The starting design is a 117-residue nanobody that sits mainly against a loop and neighboring helical residues of an auto-transporter adhesin head GIN domain-containing protein from an unclassified Hydrotalea.

Target: MSDLFIHTKAGVDIEEAKNMQLNNFHLNVQETKPVVYILNSSAIYFNKFEFNKNTQLLLEVQGGRTKNIVLKNTSLQNSIQVLKTGFGANKNVVQLN

Starting binder: QVQLVESGGGLVQAGGSLRLSCAASGITVSDANMAWYRQDPGKQRALVARIYDVGVPAYDDSVKGRFTISRDNAKNTVHLQMNSLKPEDTAVYYCNAYDIDTEKAYWGQGTQVTVSS

Predicted structure:
């Protein structure tokens, strides 16, 4: 999945998903805590992710079945906090840049 | 009580290097997002570099490849290695801590960096 431009009120929810590739993914959302929510998903790859300036929380990742969440080639400085985990997900399931 | 104390600023010739240090107390640097900001006269503080609690750094584009942020968890300190300094890097540099649990920000008093031609 490439070159998506999304403008919504809320961010993106990824639940029970497998083997997703998001290249050149552009989000402009009003609610930035989080911009992306991931629950019990695996092999989710972001490449060249563009998101709001002044983002409060980029990724919230939950669930004990979550693994292999990868974010590459992405400028993180627009976010105050980049990762929050819970409900069985450890931070090490996420690789950042 | 959270305290951030910057050191390592000073006067340096263009092309030179400085290493800024931020000693933290009352907050654990590995449980916070730690950052260096700069302030030019009459302007708001601007992000220079950040190191997130997960250990990943982020930089303003103007300093990428020249500055390196790092932390020493054992000494509870954060550093900014500033290489290839330019006169436009002249500013007051502030250490900043964002406590990820309380979502409160804390600031040091700043250290002056002056880069002469």

All structures here are computed models, and the binding outcomes are predictions drawn from them, not measurements. Numbering runs sequentially along each chain, without an antibody scheme.

CDR2 supplies most of the interface. Its R50 and Y52 hydrogen-bond to the target backbone between L76 and S79, and its D53 pairs with target K91. Binder Y52, V54, V56 and A58 cover a hydrophobic patch formed by target L76, V82, L83 and L96. From the other CDRs, N33 and Y98 meet target I80, I100 rests on target Q81, and E103 pairs with target K33.

## Design 1

With R50N+V56I+Y59L+E103W, the predicted interaction is severely undermined. No reliable pose emerges, so no single mutation can be blamed. The set removes both the arginine that bonded to the backbone of target Q77 and S79 and the glutamate that paired with target K33.

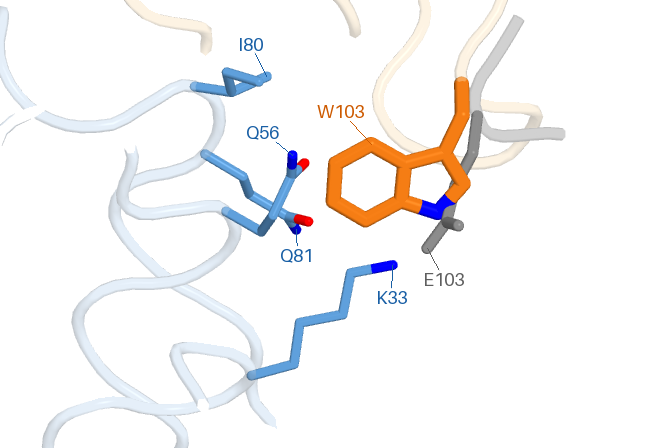
E103W near target K33, Q56, I80 and Q81, with the old side chain gray, the new one orange and target residues blue. Throughout, dashed lines are the polar contacts of just the one model drawn; the text counts only contacts that most of the models share.

## Design 2

For predicted binding, Y59I+Y98F+I100R+E103P is strongly detrimental. Again the binder cannot be placed with confidence. Proline cannot keep the salt bridge to target K33, and a long cation replaces the isoleucine that lay against target Q81. Either could contribute.

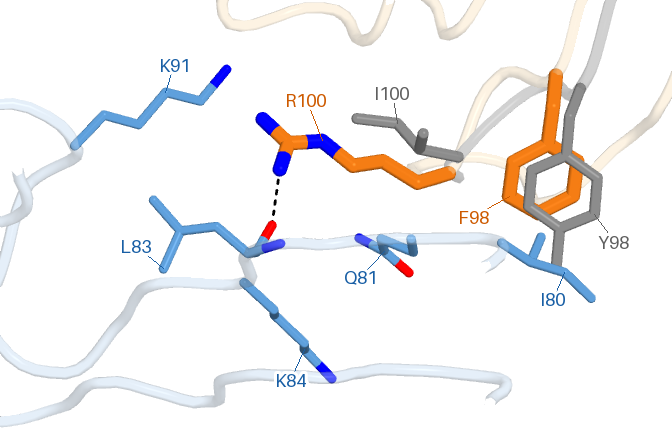
I100R and Y98F with target I80, Q81, L83, K84 and K91.

## Design 3

The N33T mutant is classed as affinity-enhancing in the model and becomes the parent. Threonine keeps the hydrogen bond to the backbone of target I80, but the binder shifts, perhaps to accommodate the shorter, branched side chain. Binder S30 and D31 now engage target K91, and D31 also bonds to target Q81. In exchange, binder R50 loses its backbone bonds and Y52 lets go of target S79.

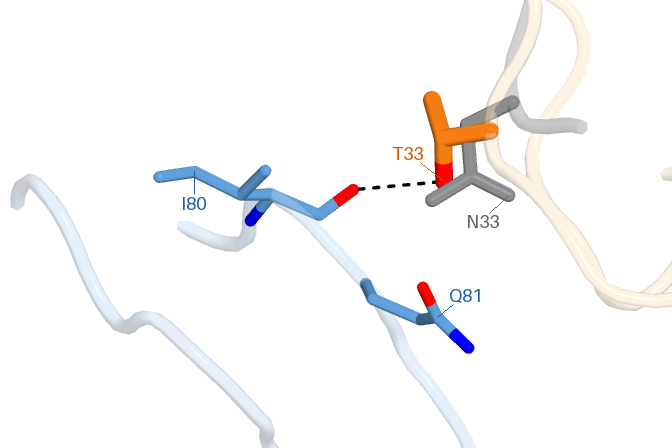
N33T beside target I80 and Q81.

## Design 4

Relative to the parent, D31M+R50D+I100S+D101R is expected to be very harmful to binding. In the parent, D31 and D101 pair with target K91 and K84, while I100 lies among target K33, Q56, L57 and Q81. Losing both acids and that bulk is a plausible cause, though the new pose is too uncertain to read.

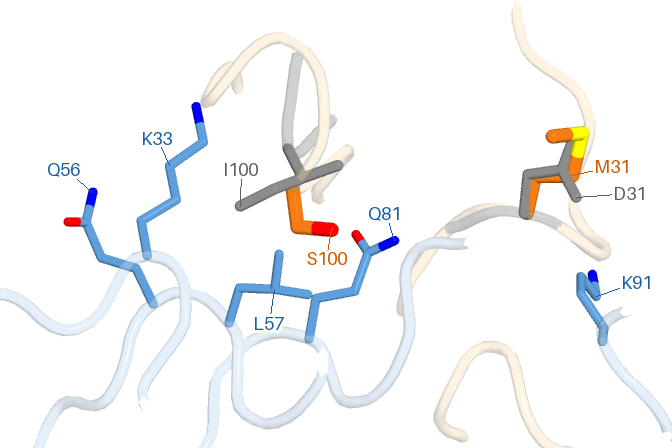
I100S and D31M laid onto the parent's pose, with target K33, Q56, L57, Q81 and K91.

## Design 5

S30R+R50K+Y52N+I100L weakens the modeled interaction. Binder N52 still bonds to the target backbone but lacks the ring that covered target L76 and V82. Binder R30 loses target K91, K50 only grazes the surface, and L100 keeps just target L57 and Q81. The missing ring is a reasonable suspect, but its effect is not isolated.

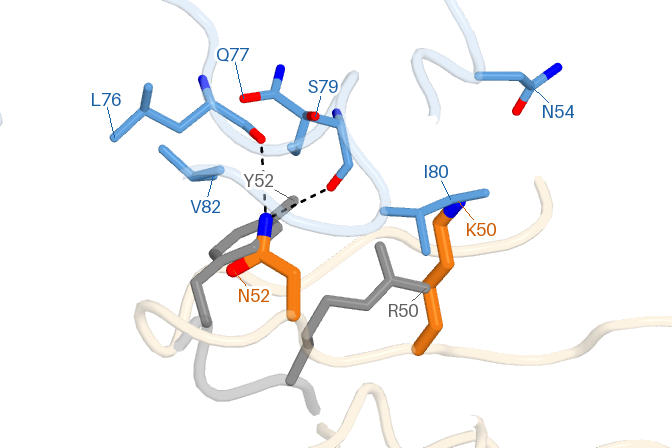
Y52N and R50K with target N54, L76, Q77, S79, I80 and V82.

## Design 6

For binding, D31T+D53Y+Y98A+I100Y is predicted to be highly detrimental. The binder moves: T31 has no salt bridge to target K91, Y53 keeps only a backbone bond to target L83, and Y100 lies on target K84. Target I80 loses both the ring of binder Y98 and its bond to binder T33. New hydrogen bonds elsewhere apparently cannot compensate.

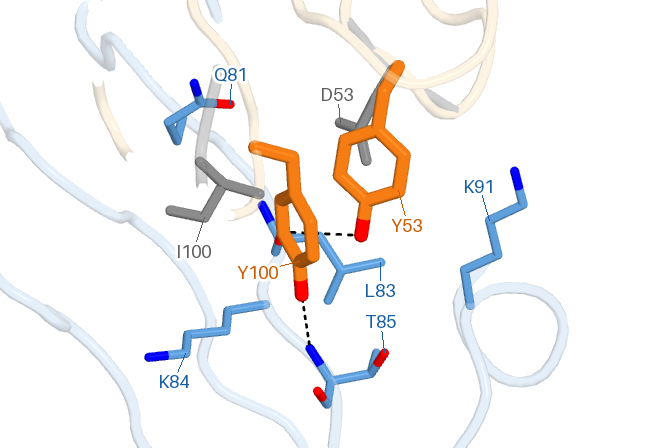
I100Y and D53Y, with the parent laid onto the new pose, near target Q81, L83, K84, T85 and K91.

## Design 7

The R50Y mutant comes out roughly neutral in computed affinity and is not kept. Here arginine only brushes target S79, and tyrosine only brushes target Q77, so there seems little to lose or gain. Binder Y52 recovers its bond to target S79, while I100 slips off target L57.

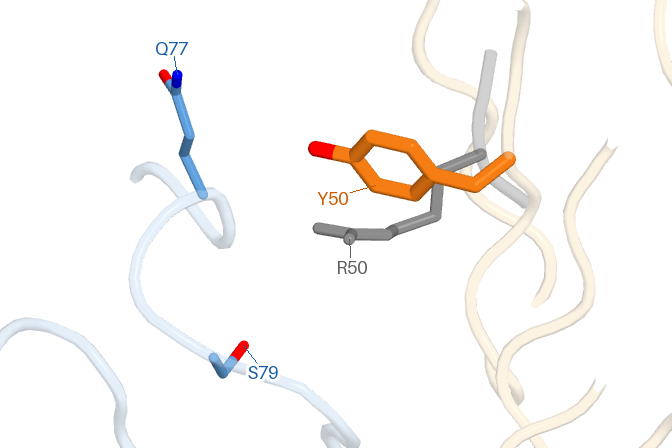
R50Y beside target Q77 and S79.

## Design 8

Against the parent, I100V is expected to benefit binding greatly, and it is carried forward with N33T. Valine, one carbon smaller, keeps target Q81 but gives up target K33, Q56 and L57. The pose shifts, and the contacts made by binder S30 and D31 disappear. Instead, binder T33 packs against target I80, framework L47 meets target Q77, and R50 bonds to the target backbone again. The trim may let the binder settle more closely around target Q77 and I80.

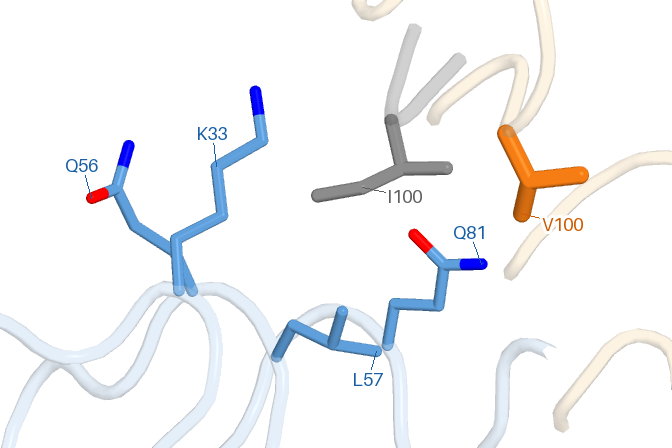
I100V with target K33, Q56, L57 and Q81.

## Design 9

When R50Y is made in this parent, the predicted interaction is badly undermined. The arginine being replaced now bonds to the backbone of target Q77 and S79 and leans on target I80, whereas tyrosine scarcely reaches Q77. The binder slides back toward its earlier S30 and D31 contacts. The same mutation probably costs more than in design 7 because the arginine has more to do.

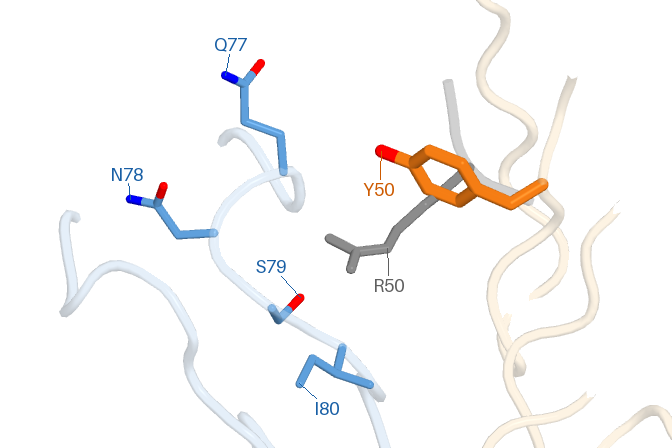
R50Y with target Q77, N78, S79 and I80.

## Design 10

For modeled binding, V56L is detrimental. Leucine keeps target L96 and adds target L76, and binder V54 gains target L83, but L47 leaves target Q77. The extra bulk may ease the framework away, although the contacts do not clearly explain the loss.

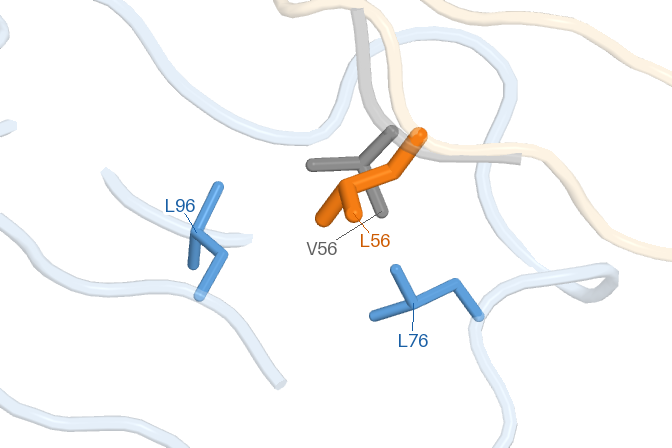
V56L beside target L76 and L96.

## Design 11

The D53F mutant is predicted to be sharply affinity-reducing, and it yields no trustworthy pose. Phenylalanine cannot replace the aspartate's salt bridge to target K91, and its ring may also be too large for the site.

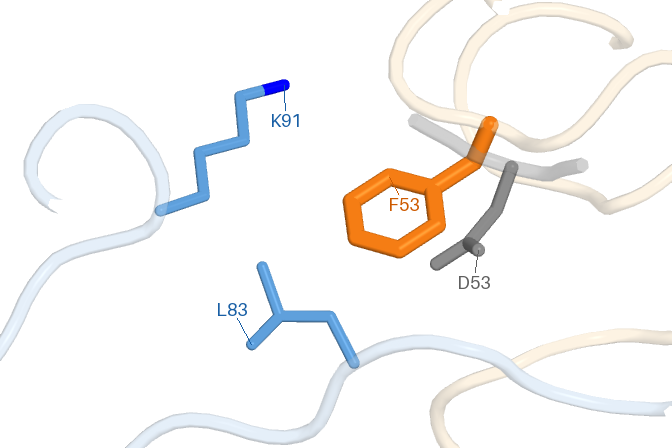
D53F near target L83 and K91.

## Design 12

Compared with the parent, V54T is expected to hurt binding. Valine lightly touches target V82, L83, K91 and L96, while threonine settles on L83. The two are similar in shape, so the penalty may come from putting a hydroxyl against a largely hydrophobic surface.

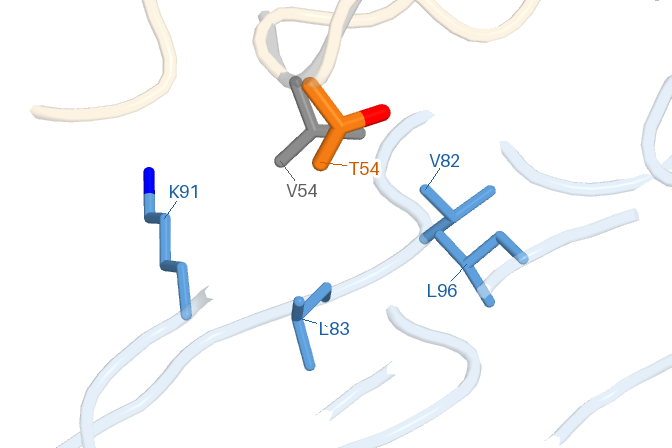
V54T with target V82, L83, K91 and L96.

## Design 13

D31E+R50Y+P57T+A105E reinforces the predicted interaction and gives the new parent. This time binder Y50 packs against target Q77 and I80 in place of the arginine's hydrogen bonds. Binder E105 also reaches target I80, which alanine did not, and V54 gains target L83. Neither E31 nor T57 makes a lasting contact. The accompanying mutations may help tyrosine fit, but none can be credited alone.

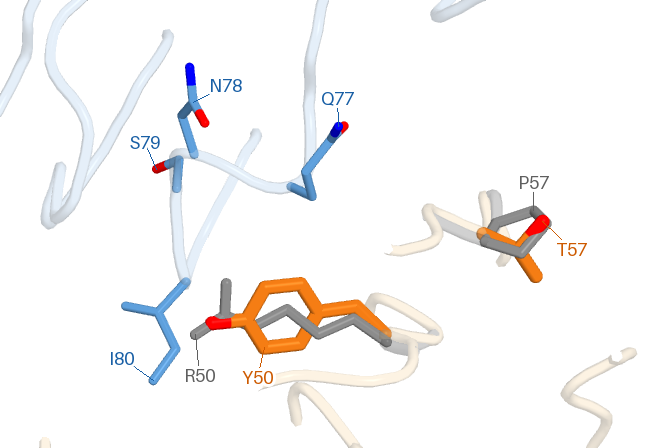
R50Y and P57T with target Q77, N78, S79 and I80.

## Design 14

For binding, Y52E is computed to be severely detrimental, leaving no dependable pose. The tyrosine bonded to the backbone of target L76 and S79 and packed against target L76, I80 and V82. Glutamate would presumably bury a charge among those nonpolar side chains.

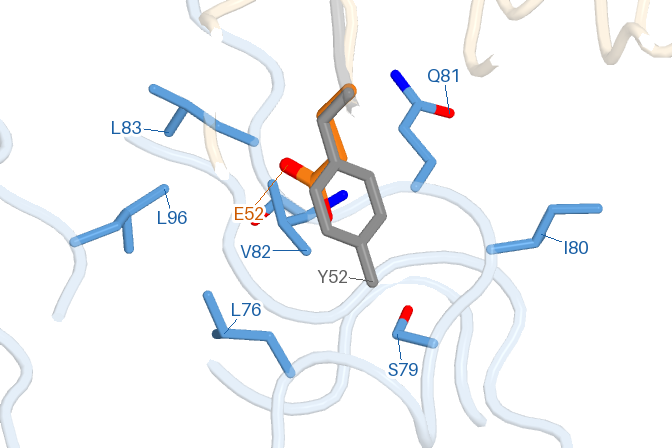
Y52E laid onto the parent's pose, with target L76, S79, I80, Q81, V82, L83 and L96.

## Design 15

The Y98F mutant is about neutral in predicted affinity, so the parent stays. Phenylalanine holds on to target I80 and also touches target Q81, suggesting that the hydroxyl is dispensable.

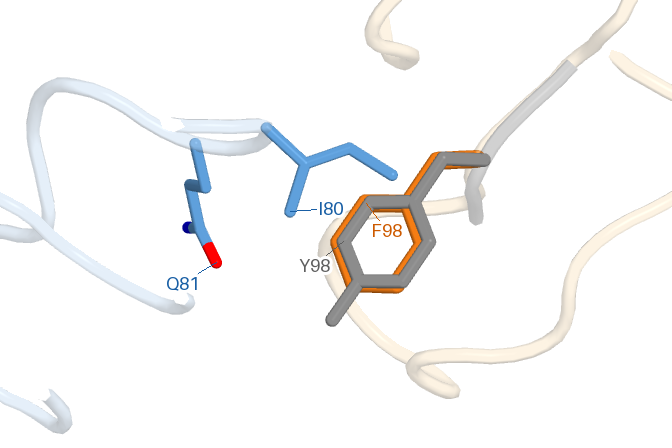
Y98F beside target I80 and Q81.

## Design 16

Relative to the parent, Y59W is expected to leave binding much the same, and it is not kept. This position bonds to target Q77 through its own backbone, which tryptophan does just as tyrosine did.

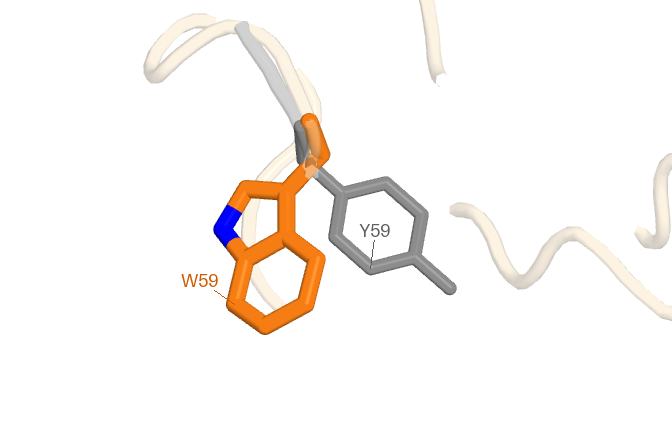
Y59W, with no target residue close enough to be drawn.

## What the target favors

The best binder is design 13, predicted to bind far better than the start. It carries D31E+N33T+R50Y+P57T+I100V+A105E.

Final binder: QVQLVESGGGLVQAGGSLRLSCAASGITVSEATMAWYRQDPGKQRALVAYIYDVGVTAYDDSVKGRFTISRDNAKNTVHLQMNSLKPEDTAVYYCNAYDVDTEKEYWGQGTQVTVSS

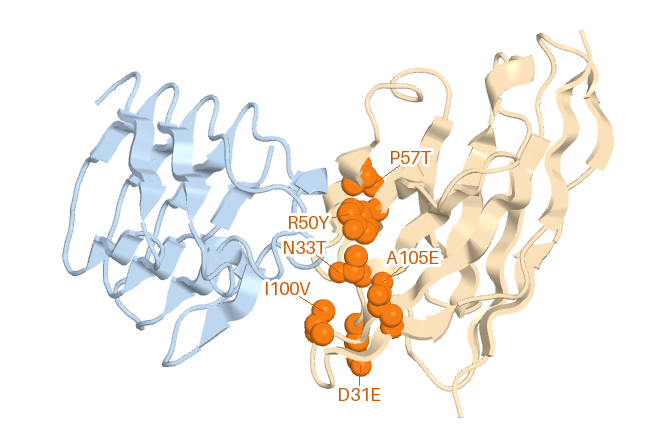
The final complex, with the target pale blue, the binder pale orange and side chains that differ from the start as orange spheres.

The predictions favor a binder that closes around target I80 and hydrogen-bonds to the nearby backbone. On the binder, that means threonine at 33, tyrosine at 52, an aromatic ring at 98 and a compact valine at 100 against target Q81. Position 50 depends on its surroundings: arginine serves when it reaches the target backbone, and tyrosine when it can lie on target Q77 and I80, as it does alongside E31, T57 and E105.

The models also favor valines at binder 54 and 56, facing target L83 and L96, and an aspartate at 53 for target K91. Binder E103 retains its pairing with target K33, though it is never tested alone, and position 59 tolerates a larger ring. The changes to avoid are a charge at 52, a bulky aromatic at 53, a hydroxyl at 54 and extra bulk at 56 or 100, even where a larger side chain touches more of the target.